Scientist: A phenylalanine sits beside two aspartates on a helix of our target, a protein of the polyketide cyclase / dehydrase and lipid transport family. The binder is a nanobody, and numbering runs sequentially along each chain.

Target: MISIDPINIHFCIPATDPLGRQEVLGKVRFLPDHVALSWRMKGSVFRGGKGEMTTIELSYGEIEHVELVKQWFRIRRLILRISNPEVVKDIPGVDMGKMILHIDDRSRAEAGKLTDLIDFKRSQFILDDHEQRLKAMRGE

Starting nanobody: QVQLQESGGGLVQPGGSLRLSCAASGSISSYKFLGWYRQPPGKQREWVATISSGGLRMYADSVKGRFAISRDNAKNTVYLQMNDLKPEDTAVYYCNALNRGGMSWGQGTQVTVSS

A model of the two together, with the target as the first chain:
Amino acid sequence: MISIDPINIHFCIPATDPLGRQEVLGKVRFLPDHVALSWRMKGSVFRGGKGEMTTIELSYGEIEHVELVKQWFRIRRLILRISNPEVVKDIPGVDMGKMILHIDDRSRAEAGKLTDLIDFKRSQFILDDHEQRLKAMRGE
Amino acid sequence: QVQLQESGGGLVQPGGSLRLSCAASGSISSYKFLGWYRQPPGKQREWVATISSGGLRMYADSVKGRFAISRDNAKNTVYLQMNDLKPEDTAVYYCNALNRGGMSWGQGTQVTVSS
């Protein structure tokens, strides 16, 4: 329905354990037809290279809620709620499909694009409704 | 309200390219969404492409990969590059600007794709 240039957001999920071993690093990509969520544990690197990320493919219908949270006028967190919690169950720090992704400054502009996408979808609903009312008033 | 004027339409063969321009009477940097709609012969106007103030570019599925929207804030101009044109792209193309104060439309420019 709406095709977009990819929106790429780097994130972490802070560790919940005292030793910091369960911190997650990842990237979420909002693509034209789906969302790709790539993640790894912070400590999962091979000698001489970076550790492999696990990628989860999500349809837009599997995402119940998307919210961008600002702190001190900066987008700091992206909250995703996944309708089927089993899809993301292996990711540490996820609670019943709710993911709180901490965003650093590298991804602030990209997070702004996600806000624009949400606002545009809302404005299209308003525009379509207004056009239907105008047709009704004209007797069409 | 900003005044919008389209240009760059014309007659082109299938597979050809055109670049549409939309000149604005004022600064376009303040508009949340700038975009293009088209009205094919005998059909209702349909959305084509939109660029946001944050640089997000959005396309209807029918034009993705063939059309590219862009803007030049210094020239107060929005562009639609149309490549690999097909007969079904024949329409009057309208520039559109949207912010919290409402919508503005251009007068339209005719694009005809005919073998």

How do they meet?

Colleague: Every structure and binding outcome here comes from prediction, with nothing measured. Binder F33, W47, T50 and M58 surround that phenylalanine, F120, while binder K32 pairs with the aspartates, D116 and D119. CDR2 also reaches the target's N-terminus. This design is our first reference.

Scientist: With L to I at position 56 in CDR2, would the complex be more or less stable?

Colleague: Far less stable, by prediction. Leucine rests against target I4, I7, K113, D116 and L117, whereas the isoleucine candidate finds no reliable placement. Isoleucine is just as hydrophobic but branches nearer the backbone, so shape probably matters here.

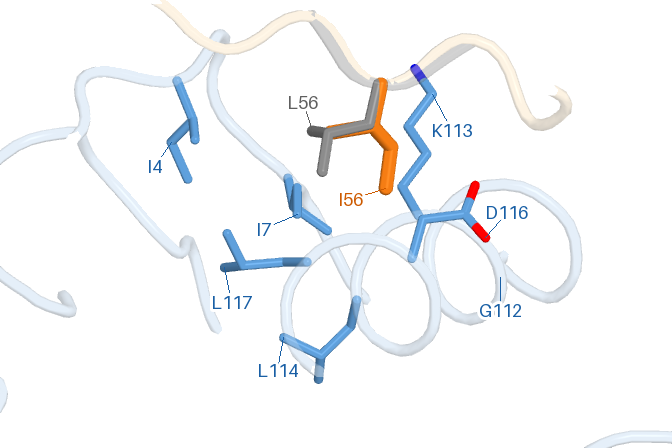
L to I at position 56, overlaid on the reference pose near target I4, I7 and L117, with the old side chain gray, the new orange and target residues blue. The close-ups each come from a single predicted structure, whose polar contacts are dashed; the text counts only contacts that most of the models share.

Scientist: Is the interaction likely to be reinforced by K to R at position 32 in CDR1, with G to H at position 54 in CDR2?

Colleague: Yes, likely reinforced, and this becomes the reference. Arginine keeps both salt bridges and now also lies against target D116. Histidine retains glycine's backbone hydrogen bond to D116, adds another, and touches target G112 and K113. Both offer hydrogen-bond donors to an acidic patch, so either could be responsible.

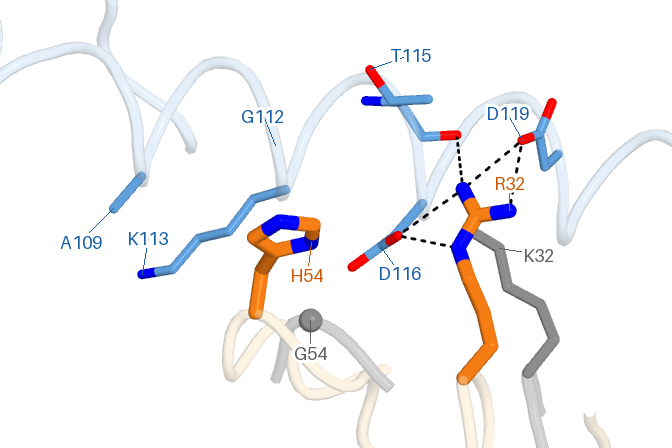
K to R at position 32 and G to H at position 54, with target G112, K113, D116 and D119.

Scientist: Does a candidate with R to M at position 32 and M to F at position 58 in CDR2 bind more tightly?

Colleague: No, far less tightly in the prediction, with no dependable pose. Methionine cannot make arginine's salt bridges, and a rigid ring may fit poorly where flexible M58 meets target I2, L117 and F120.

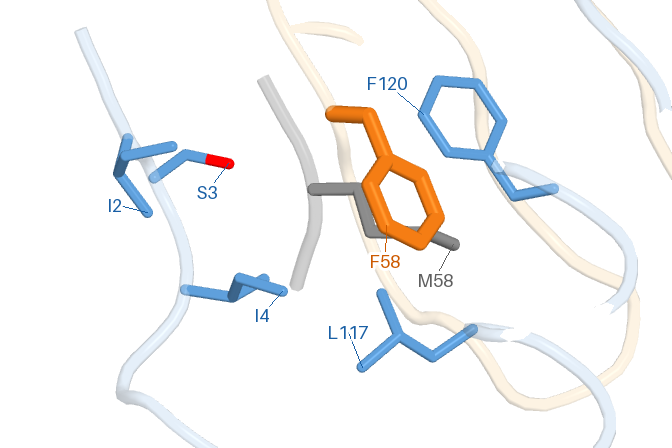
M to F at position 58, with target I2, L117 and F120.

Scientist: Is complex formation favoured by R to W at position 32 with S to D at position 53 in CDR2?

Colleague: It is predicted to be strongly disfavoured, and the docking is uncertain. The positive charge facing the target's aspartates disappears, while a negative one replaces a serine that grazes D116. Repulsion is plausible.

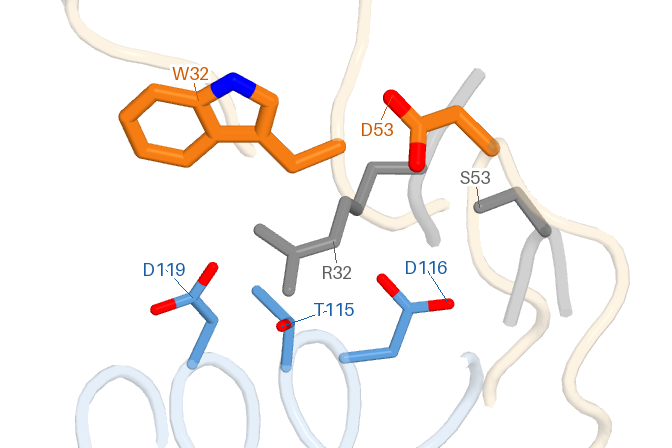
R to W at position 32 and S to D at position 53, with target D116 and D119.

Scientist: What happens to stability with T to I at position 50 and G to N at position 55, both in CDR2?

Colleague: The modelled complex is less stable. Isoleucine touches target F120 as threonine does, but asparagine makes no lasting contact where glycine brushes target K113. Binder R32 loses its packing against the aspartates and L56 loses target I4, suggesting that the loops shift.

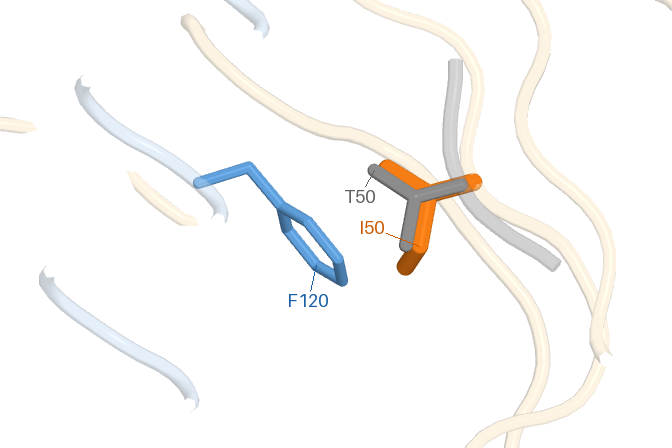
T to I at position 50, with target F120.

Scientist: Would F to W at position 33 in CDR1 reinforce the interaction?

Colleague: No, it is likely left about as is, so the reference stays. Both rings lie against target D116 and F120, though binder L56 slips off target I4. The larger ring seems tolerated without finding new partners.

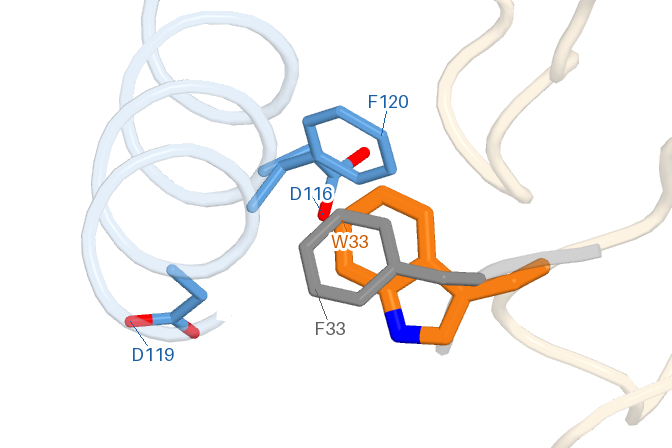
F to W at position 33, with target D116, D119 and F120.

Scientist: Is binding tighter with S to T at position 52 and R to G at position 57, both in CDR2?

Colleague: No, it is predicted to be far weaker, and no clear pose emerges. In this reference, serine hydrogen-bonds to target D116, while arginine only skims target S3, I4 and D5. Threonine's extra methyl might crowd that bond, or glycine might loosen the loop.

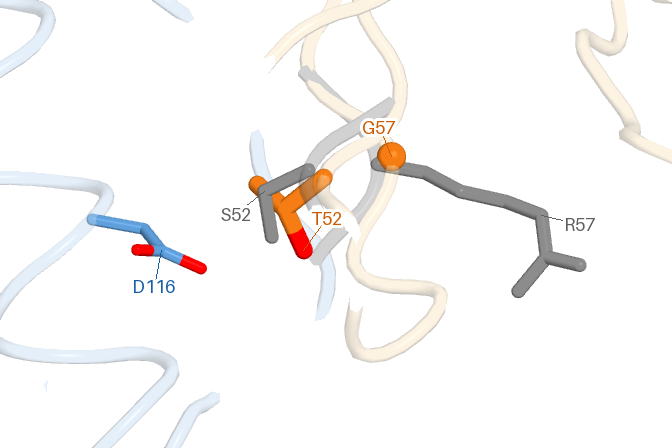
S to T at position 52 and R to G at position 57, overlaid on the reference pose near target D116.

Scientist: Do S to N at position 52 and S to R at position 53 favour complex formation?

Colleague: They strongly disfavour it in the prediction, leaving the placement unresolved. Both serines sit by target D116, and larger side chains may not fit, even a positively charged one.

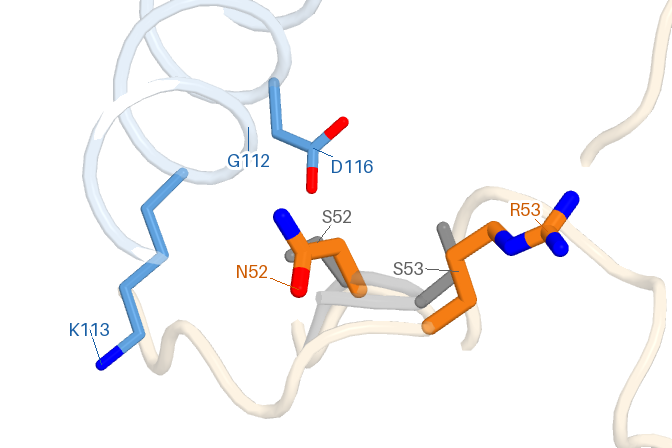
S to N at position 52 and S to R at position 53, overlaid on the reference pose near target K113 and D116.

Scientist: Would F to Y at position 33, with R to S at position 57, make the complex more or less stable?

Colleague: About equally stable, as computed, so neither is kept. Tyrosine preserves the ring's packing and adds hydrogen bonding to the target backbone at D116 and F120, without evident net benefit. Serine skims the target's N-terminus as arginine does.

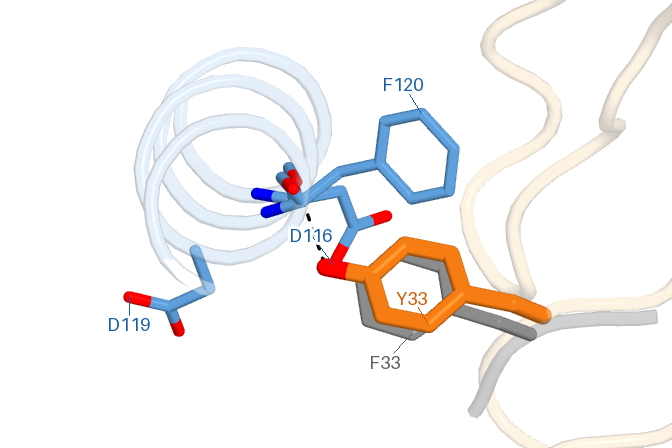
F to Y at position 33, with target D116, D119 and F120.

Scientist: Is Y to W at position 59 in CDR2 likely to reinforce the interaction?

Colleague: Yes, likely reinforced, giving a new reference. The backbone hydrogen bond with target S3 persists, and tryptophan adds packing against target S3, I4 and D5. Its broader ring apparently outweighs the packing lost between binder L56 and I4, and binder K64 and S3.

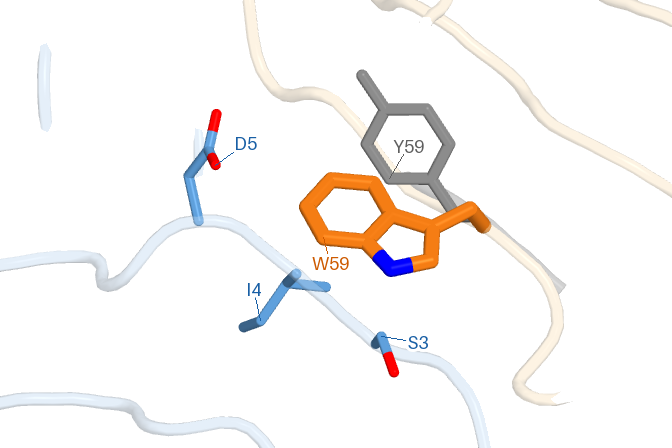
Y to W at position 59, with target S3, I4 and D5.

Scientist: Does F to A at position 33, with T to I at position 50, tighten binding?

Colleague: No, predicted binding is weaker. Alanine loses the ring's hold on target D116 and F120, and binder R32 loses its salt bridge to D116. Isoleucine still touches F120. The ring may brace its neighbour, though the isoleucine could share the blame.

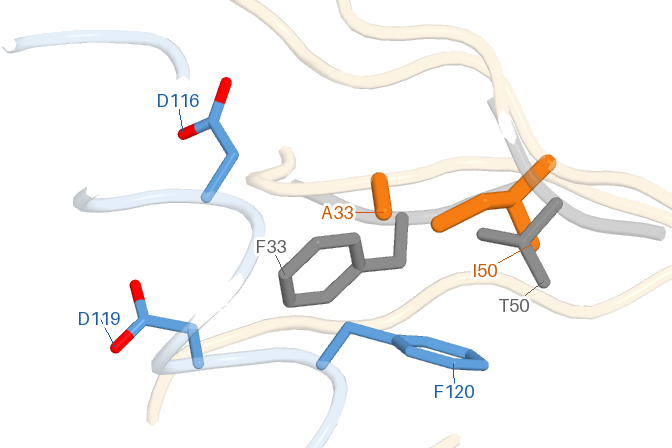
F to A at position 33 and T to I at position 50, with target D116, D119 and F120.

Scientist: Is complex formation favoured by R to P at position 57, with N to G at position 99 in CDR3?

Colleague: Favoured, by prediction, and both enter the reference. The contacts don't readily explain it. Arginine, which engages target D5 through a salt bridge and backbone hydrogen bond in the W59 design, gives way to a proline that hardly touches the target. Neither residue at 99 makes steady contact. Elsewhere, binder R32 trades packing on D116 for a hydrogen bond to the backbone of target T115, M58 gains target L117, and K64 regains S3. A change in loop shape is possible.

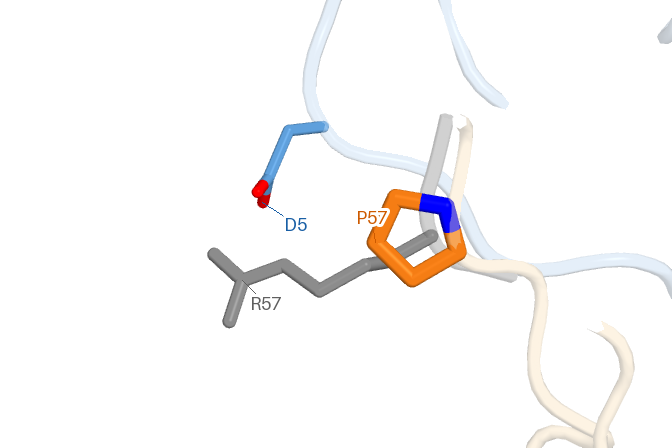
R to P at position 57, with target D5.

Scientist: How stable is the complex with F to L at position 33 and M to L at position 103 in CDR3?

Colleague: Much less stable in the model, with no trustworthy pose. Phenylalanine covers target D116, D119 and F120, while methionine merely brushes target L127. I suspect the missing flat ring, but the substitutions come together.

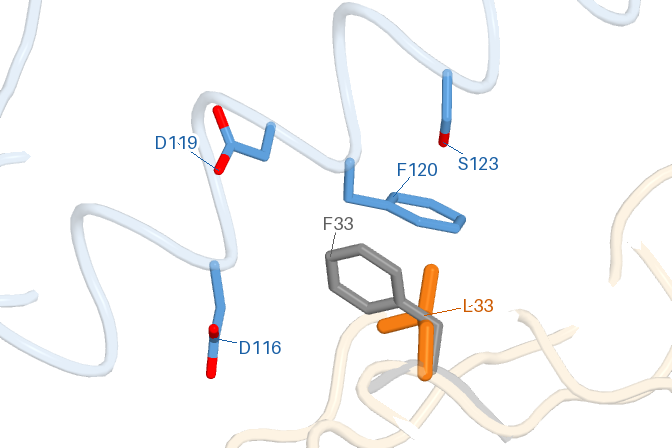
F to L at position 33, overlaid on the reference pose near target D116, D119 and F120.

Scientist: Would R to W at position 32, with F to L at position 33, reinforce the interaction?

Colleague: No, it is likely to be severely undermined, and the binder has no settled position. The pair removes both the charge matching the target's aspartates and the ring against F120.

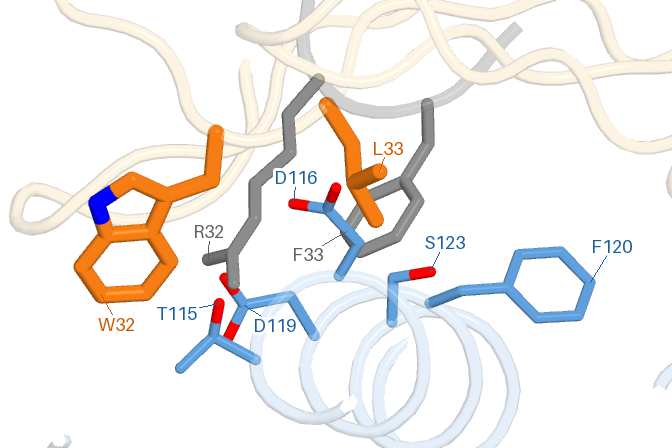
R to W at position 32 and F to L at position 33, with target D116, D119 and F120.

Scientist: Does a candidate with F to H at position 33 and L to R at position 56 bind more tightly?

Colleague: No, far less tightly by prediction, again without a convincing pose. Histidine is a smaller, more polar partner for target F120. Arginine would put a long, charged chain where leucine nestles among target I7, L117 and the positive K113.

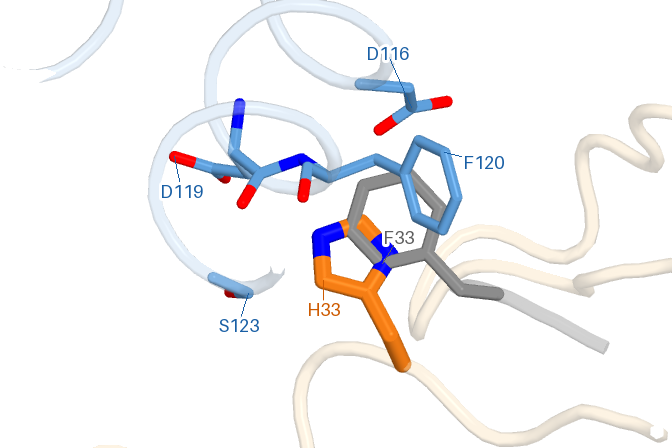
F to H at position 33, with target D116, D119 and F120.

Scientist: Do L to Y at position 56 and L to F at position 98 in CDR3 favour complex formation?

Colleague: They are predicted to disfavour it strongly. Tyrosine keeps target I7 and K113 and hydrogen-bonds to the backbone of target D5, but loses L117. Phenylalanine reaches target S123, where leucine has no steady partner. Binder H54, however, loses target G112 and K113, so the added bulk may displace CDR2.

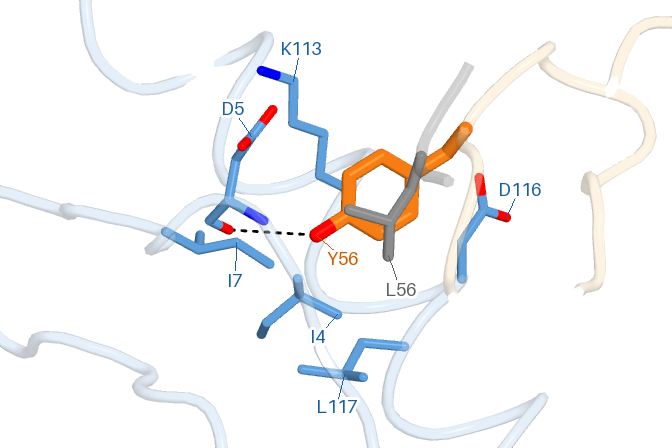
L to Y at position 56, with target D5, I7, K113 and L117.

Scientist: Which design comes out best overall?

Colleague: The one carrying R32, H54, P57, W59 and G99. Its predicted binding is far better than the start's, though its interface is modelled with only moderate confidence.

Final nanobody: QVQLQESGGGLVQPGGSLRLSCAASGSISSYRFLGWYRQPPGKQREWVATISSHGLPMWADSVKGRFAISRDNAKNTVYLQMNDLKPEDTAVYYCNALGRGGMSWGQGTQVTVSS

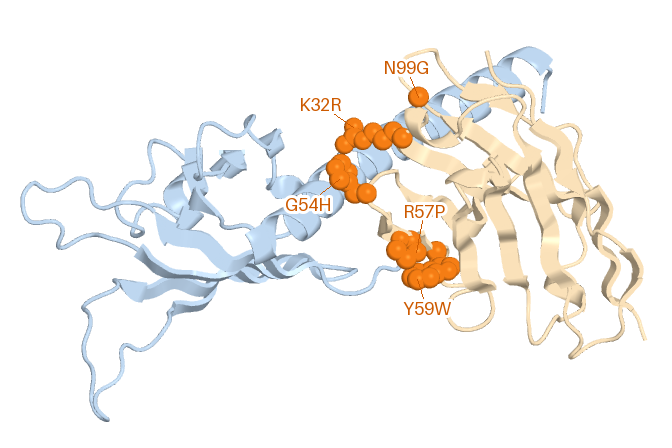
The whole final complex, with the target pale blue, the binder pale orange and side chains that differ from the start as orange spheres.

Scientist: So what does this target want from a binder?

Colleague: The predictions favour a positive charge at binder position 32 facing target D116 and D119, with small S52 and hydrogen-bonding H54 beside D116. Around target F120, they favour phenylalanine, tyrosine or tryptophan at 33, supported by binder W47, T50 and M58. Leucine at 56 suits the patch by target I7 and L117, and tryptophan at 59 covers the target's N-terminus. Position 57 needs no salt bridge.

They argue against losing the charge at 32, shrinking the side chain at 33, enlarging 52 or 53, placing isoleucine at 50, and reshaping 56. Of those warnings, only the last has support from a lone substitution, so the others are more tentative.